# Fitting a minibinder to an isochorismatase-like protein

How can a helical binder grip a surface made largely of loops, where aromatic and aliphatic side chains lie near both acidic and basic ones? It has to cover the nonpolar groups while leaving the charges with water or a suitable partner. The target here is an isochorismatase-like domain-containing protein from Coriobacteriales, and the binder has 65 residues. All structures and binding effects described below are computed rather than measured.

Target sequence: MQITRTRTALLVIDAIEASDAVYEPDRATAAYRAGVARVVDACHEAGVPVLFCNDAHLPGLDQELRLWGDHGIAGRTRIFPEIDRREGDRIVPKRRYSAFFGTDLDLTLRELGVTCVIAVGADTNICVLHTLADAYFLAYDSIVVEDATLTFLCGTQEGAIEHCVKCYGSQIVSVAELVGALGEHTTA

Starting binder: SELREFLREVVADAMRTGSTAEARRRAVLDQIRDNYRGRLSFESIHHYLHLLDVLNDEREARRRR

Structure prediction before any mutation:
């Protein structure tokens, strides 16, 4: 695959947990988190902009908290510790599923000259899917990293991947494929 | 609590009825999605999936004896 680094950005969608969380993730979740961290590192090395698109819900106001219970509360989350967040990375706080809805993401991507987005994060059927729907409506190409996205709330991973391909024309890659492709462009 | 005990039953039922680790994981997630949405933190979901990993490993170890 070919990646135009100067026109591509990484969207890291809700790779977060409660800042006071104490738990041990299941193996599938641990593998997903490690995959996200590898993609972030590869994007840093390749000079691809990294944007963390994180839930920042307002208690007592945001409808999503009623539906899903407490999660993504503004000021009470942290990016997964495995992920090396750097000073140049951007944070895009969001209050709905899509990272584009009611945020500065589109403006920021346009200012960066971005025409293609790489998506990692969760849930594949919810925040990832709806972000990619808006990306499609806004004329971005998209790449989904299948082993750096996670389904744990609704639907199936394979169903979400199929939807992105068929409805948004997304390219599907593994973490290994993406890291390899970014390394090739670095040497060229 | 009553919710924690019920969720332990969801995991136990998945162990009894699911033929593979993948089938058991899907069964637990389907039950959470269908019946417990808004009643569990996301971290709690991972806790119960971790418990499922432990039980799967124990079953696999017994099968190898």
């Amino acid at each position: 695959m070919q990646i135009t680094r100067t026109r591509t950005a990484l969207l890291v969608i809700d790779a977060i947990e409660a800042s006071d969380a104490v738990y041990e993730p299941d193996r599938a979740t641990a593998a997903y988190r490690a995959g996200v961290a590898r993609v972030v590192d590869a994007c840093h090395e390749a000079g691809v902009p990294v944007l963390f698109c994180n839930d920042a819900h307002l208690p007592g106001l945001d409808q999503e908290l009623r539906l899903w219970g407490d999660h993504g509360i503004a000021g009470r989350t942290r990016i997964f510790p495995e992920i090396d967040r750097r000073e140049g990375d951007r944070i895009v706080p969001k209050r709905r599923y899509s990272a584009f809805f009611g945020t500065d993401l589109d403006l920021t991507l346009r200012e960066l000259g971005v025409t293609c987005v790489i998506a990692v994060g969760a849930d594949t059927n919810i925040c990832v899917l709806h972000t990619l729907a808006d990306a499609y409506f806004l004329a971005y190409d998209s790449i989904v990293v299948e082993d750096a996205t996670l389904t744990f709330l609704c639907g199936t991973q394979e169903g979400a991947i199929e939807h992105c391909v068929k409805c948004y024309g997304s390219q599907i890659v593994s973490v290994a494929e993406l890291v390899g492709a970014l390394g090739e462009h670095t040497t060229a | 609590s009553e919710l924690r005990e019920f969720l332990r039953e969801v995991v136990a039922d998945a162990m009894r009825t699911g033929s593979t680790a993948e089938a058991r994981r899907r069964a637990v997630l389907d039950q959470i999605r269908d019946n417990y949405r808004g009643r569990l933190s996301f971290e709690s979901i991972h806790h119960y999936l971790h418990l499922l990993d432990v039980l799967n490993d124990e079953r696999e170890a017994r099968r190898r004896r």

Each step makes one or more replacements in the parent sequence, meaning the best design so far, and is compared with it. Replacements are always in the binder.

## Step 1: R26->N, R33->D, F42->Y

Q: What follows when two arginines in helix 2 give way to shorter residues and F42 in helix 3 gains a hydroxyl?

A: The combination is computed to be strongly unfavorable. In the parent sequence, R26 rests against target T156, R33 against target C154, and F42 among target W68, H71, F152 and L153. The variant has no reliable bound arrangement. A hydroxyl may be costly in that largely nonpolar patch, but no single replacement can be blamed.

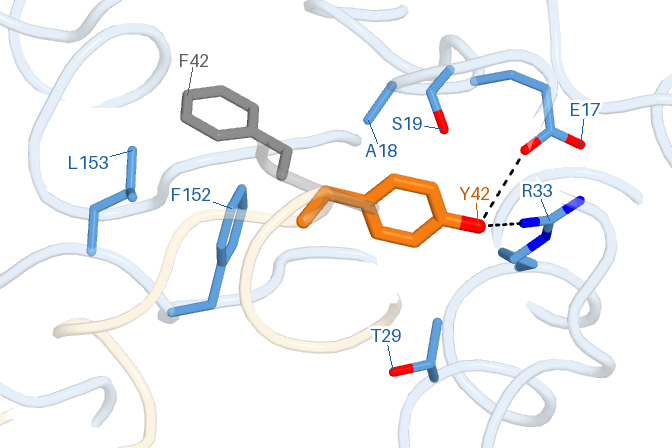
F42->Y is shown near target F152 and L153, with the old side chain gray, the new one orange and target residues blue. In every panel, a dashed line is a polar contact in that particular model; the text follows the consensus of the predictions, so the two can differ.

## Step 2: H47->K

Q: How does lysine fare at this helix 3 position?

A: The variant is expected to be a weaker binder. H47 has no consistent partner, and K47 only grazes target Y23. Meanwhile, binder E43 loses contact with target A21, so the marginal gain may not pay for a disturbance nearby.

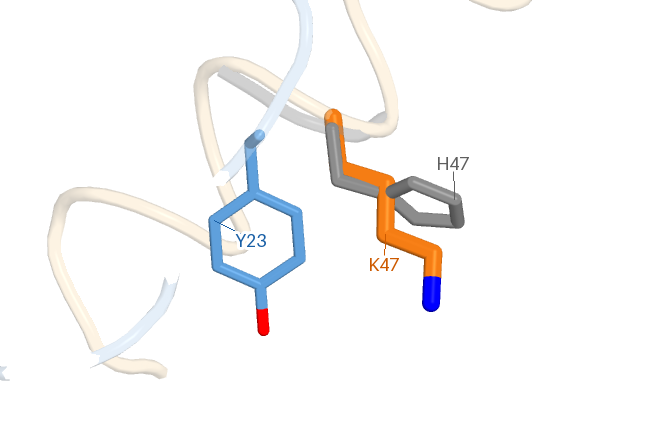
H47->K is shown with target Y23.

## Step 3: R33->M

Q: What does uncharged methionine do here in helix 2?

A: It is computed to be highly unfavorable. R33 lies against target C154, whereas the methionine variant cannot be placed on the target with confidence. Methionine generally suits nonpolar surroundings, and the contacts do not explain this result.

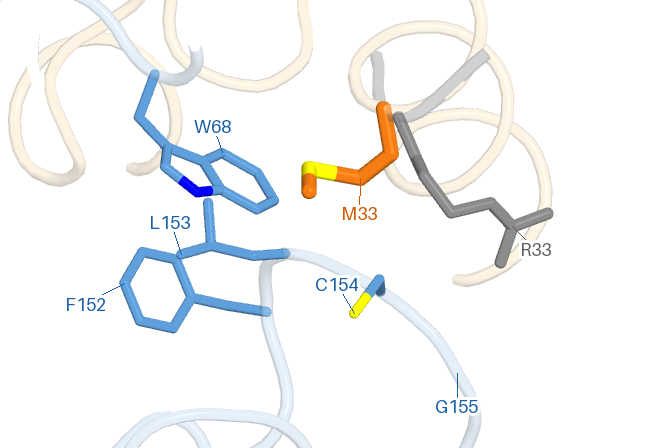
R33->M is overlaid on the earlier pose, near target W68, L153 and C154.

## Step 4: H46->Y

Q: What happens with a larger aromatic ring in helix 3?

A: A much weaker binder is expected. H46 fits against target Y23, T29 and F152 and hydrogen-bonds to target D26 and T29. With tyrosine, no dependable complex emerges, perhaps because this enclosed spot suits histidine's size and bonding geometry.

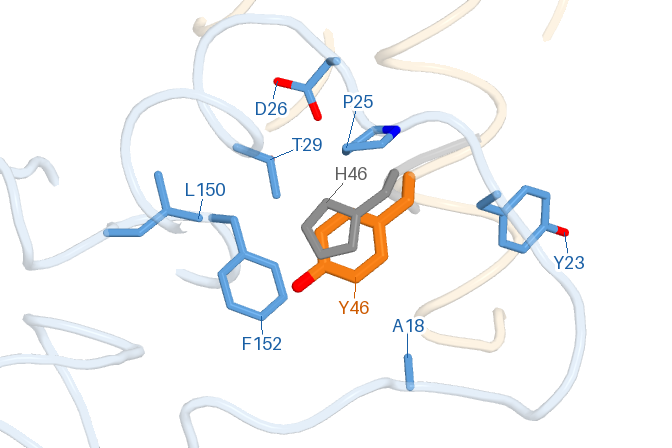
H46->Y is shown among target Y23, D26, T29 and F152.

## Step 5: R26->Q, E43->R, L49->K

Q: How does the design respond when helix 2 loses a positive charge and helix 3 gains two?

A: The set is computed to be very unfavorable. Originally, R26 touches target T156 and L49 touches target D26, while E43 contacts target A21 and Y23 and hydrogen-bonds to the backbone of A18. The variant's placement is uncertain. Reversing the charge at 43 could break that bond, though its effect is not isolated.

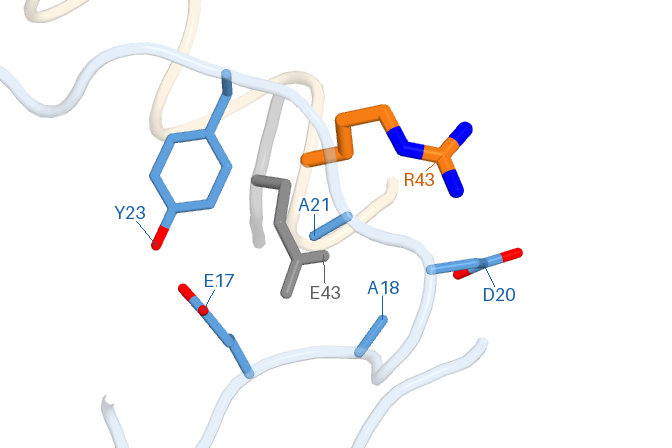
E43->R is overlaid on the earlier pose, near target A18, A21 and Y23.

## Step 6: G38->L

Q: What comes of adding a side chain in the loop between helices 2 and 3?

A: This variant is expected to be a far weaker binder. G38 just brushes target L67, W68 and G69, and leucine leaves no credible docking arrangement. The turn may need glycine's backbone freedom or lack room for leucine.

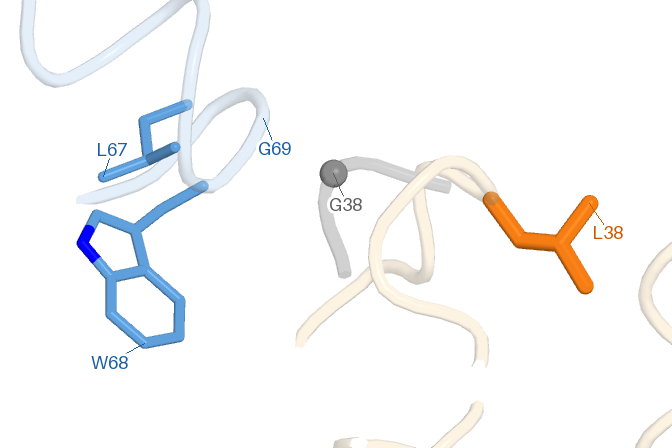
G38->L is overlaid on the earlier pose, beside target L67, W68 and G69.

## Step 7: R37->G, E43->R, H46->R

Q: What if the loop loses an arginine and helix 3 gains two?

A: Together they are computed to be strongly unfavorable, and the bound position becomes uncertain. Glycine removes the side chain lying on target L67 and W68. The arginines replace residues that flank target Y23 and hydrogen-bond to target A18, D26 and T29. Any of these changes could be responsible.

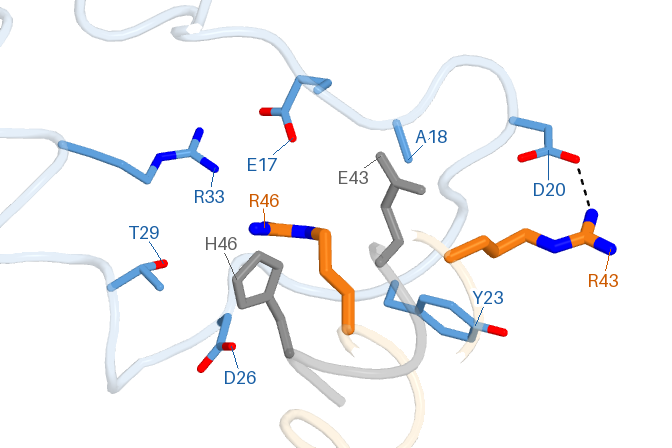
H46->R and E43->R are shown near target A18, Y23, D26 and T29.

## Step 8: R33->M, R37->Q, H47->K

Q: How do methionine at 33 and lysine at 47 behave alongside glutamine in the loop?

A: The result is expected to be a much stronger binder, and it becomes the parent sequence. Position 33 shifts from target C154 to W68 and L153, good nonpolar partners for methionine. Q37 retains arginine's contacts with target L67 and W68, and K47 now lies against target Y23. Binder E22 also approaches the like-charged target E158.

R33->M and H47->K are each computed to be unfavorable alone, so context matters. Glutamine may let methionine settle against W68, but R37->Q is never tried alone, and the credit belongs to the combination.

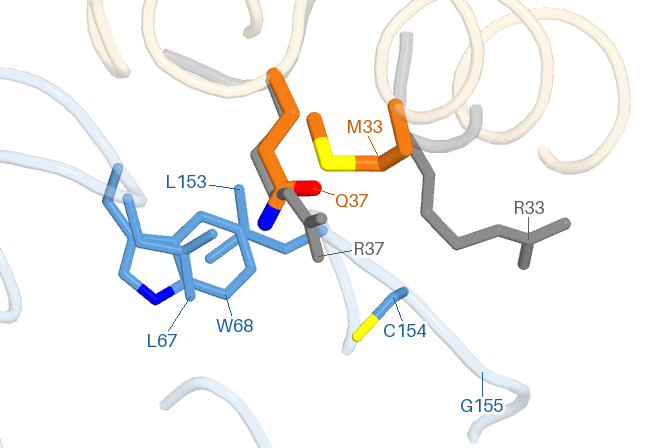
R33->M and R37->Q are shown with target L67, W68, L153 and C154.

## Step 9: R25->K

Q: Does it matter which basic residue occupies this helix 2 position?

A: Lysine is computed to be favorable and is carried forward. It preserves the salt bridge to target D26 but gives up arginine's hydrogen bond to the backbone of target T151. Binder H46 loses its hydrogen bond and packing with target T29, while binder E22 moves away from target E158. Reduced repulsion might help, but the contacts offer no clear explanation.

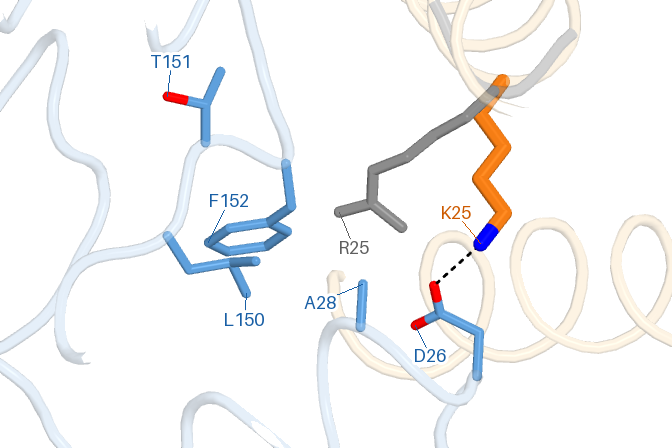
R25->K is shown with target D26 and T151.

## Step 10: N56->D

Q: What is the effect of turning an amide into an acid in helix 3?

A: A stronger binder is expected, so D56 joins the parent sequence. Neither residue has a steady target partner. Elsewhere, binder K25 now packs against target D26, although binder E22 is again near target E158. The benefit is presumably indirect, perhaps through overall charge or helix positioning.

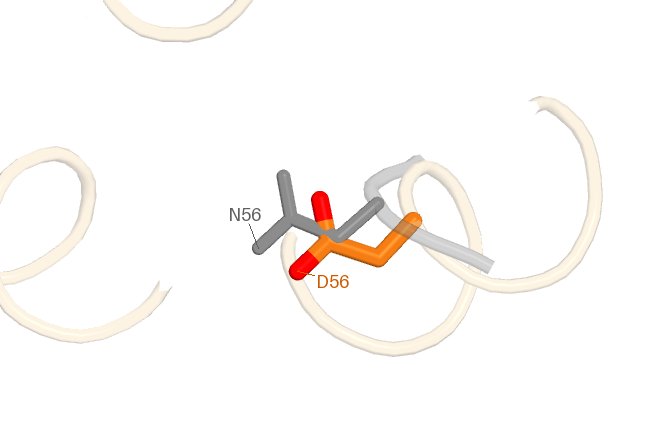
N56->D is shown with no target residue close enough to draw.

## Step 11: L29->F, M33->E, Q37->L

Q: What follows from placing a ring and an acid in helix 2 and leucine in the loop?

A: The trio is computed to be highly unfavorable. In the parent sequence, L29 meets target F152, M33 meets target W68 and L153, and Q37 meets target L67 and W68. The variant finds no trustworthy fit. Crowding at 29 or burying an acid at 33 are plausible causes, but neither is isolated.

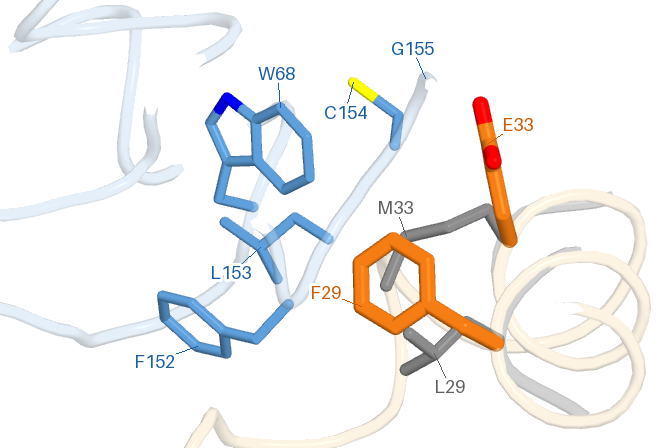
L29->F and M33->E are overlaid on the earlier pose, near target W68, F152 and L153.

## Step 12: I45->R

Q: How does arginine compare with isoleucine in helix 3?

A: It is expected to give a much weaker binder. I45 only skims target F152 and L153, yet the arginine variant has no reliable placement. A long, charged side chain may disrupt this nonpolar patch or the binder's own packing.

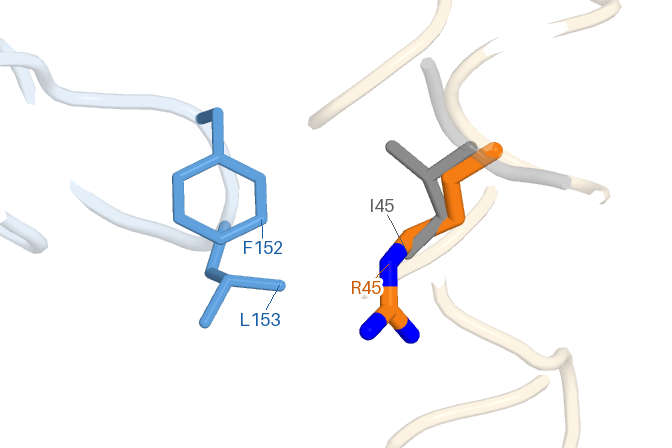
I45->R is overlaid on the earlier pose, beside target F152 and L153.

## Step 13: Q37->I

Q: What does a branched, nonpolar residue do in the loop?

A: Isoleucine is computed to be strongly unfavorable. It still contacts target L67 and W68, as glutamine does, but binder M33 loses its hold on W68. This suggests that position 37 matters partly through how it accommodates M33.

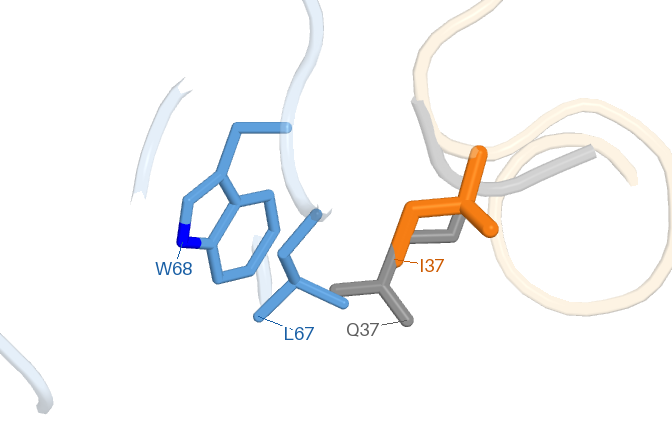
Q37->I is shown with target L67 and W68.

## Step 14: K25->W

Q: What happens when tryptophan takes this place in helix 2?

A: A far weaker binder is expected. K25 packs against target D26 and forms a salt bridge with it, which bulky, neutral tryptophan cannot do. No convincing complex remains. Since arginine also forms that bridge, positive charge appears important here.

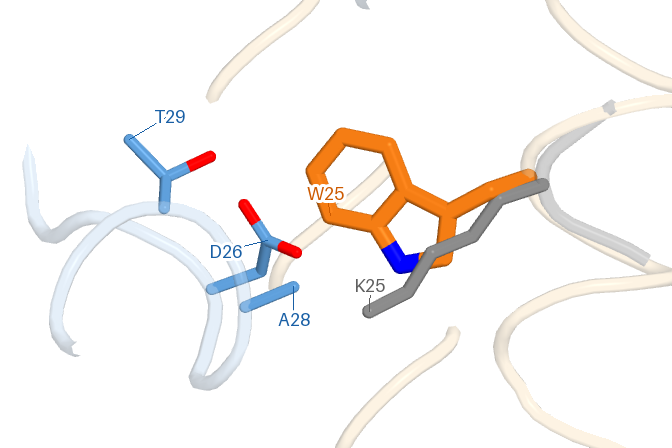
K25->W is overlaid on the earlier pose, near target D26, A28 and T29.

## Step 15: D57->T

Q: How does threonine fare in place of this helix 3 aspartate?

A: The replacement is computed to be very unfavorable. D57 forms a salt bridge with target R27, whereas T57 has no lasting target contact. Losing the charge pair is the likely cause.

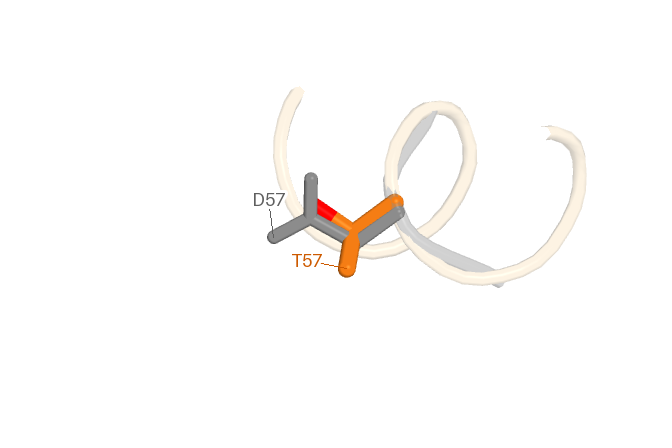
D57->T is shown with the old binder overlaid on the new pose and no target residue close enough to draw.

## The resulting design

The best design comes from step 10 and carries R25->K, R33->M, R37->Q, H47->K and N56->D. It is expected to be a much stronger binder than the starting design, and its interface is predicted with confidence.

Final binder: SELREFLREVVADAMRTGSTAEARKRAVLDQIMDNYQGRLSFESIHKYLHLLDVLDDEREARRRR

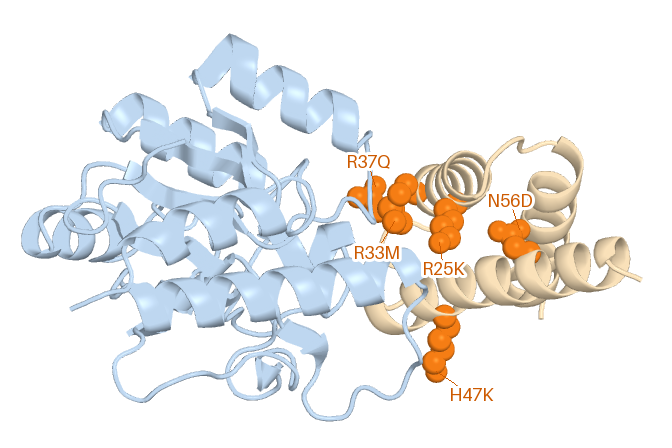
The final complex has the target in pale blue, the binder in pale orange and side chains that differ from the start as orange spheres.

## What this target wants

The predictions favor nonpolar binder residues L29, M33, F42 and I45 over the target patch formed by W68, F152 and L153. M33 is favored in the company of Q37 and K47, with flexible G38 in the loop. Around target Y23, they favor keeping E43 and compact H46.

They also favor complementary charges: binder K25 facing target D26, and binder D53 and D57 facing target R27. Aspartate is preferred to asparagine at binder position 56, despite making no steady contact.

The predictions argue against added bulk at binder positions 38 and 46, arginine at 45, isoleucine at 37, and removing the charge at 25 or 57. They also favor judging replacements in combination, since those that are unfavorable alone can belong to a favorable set.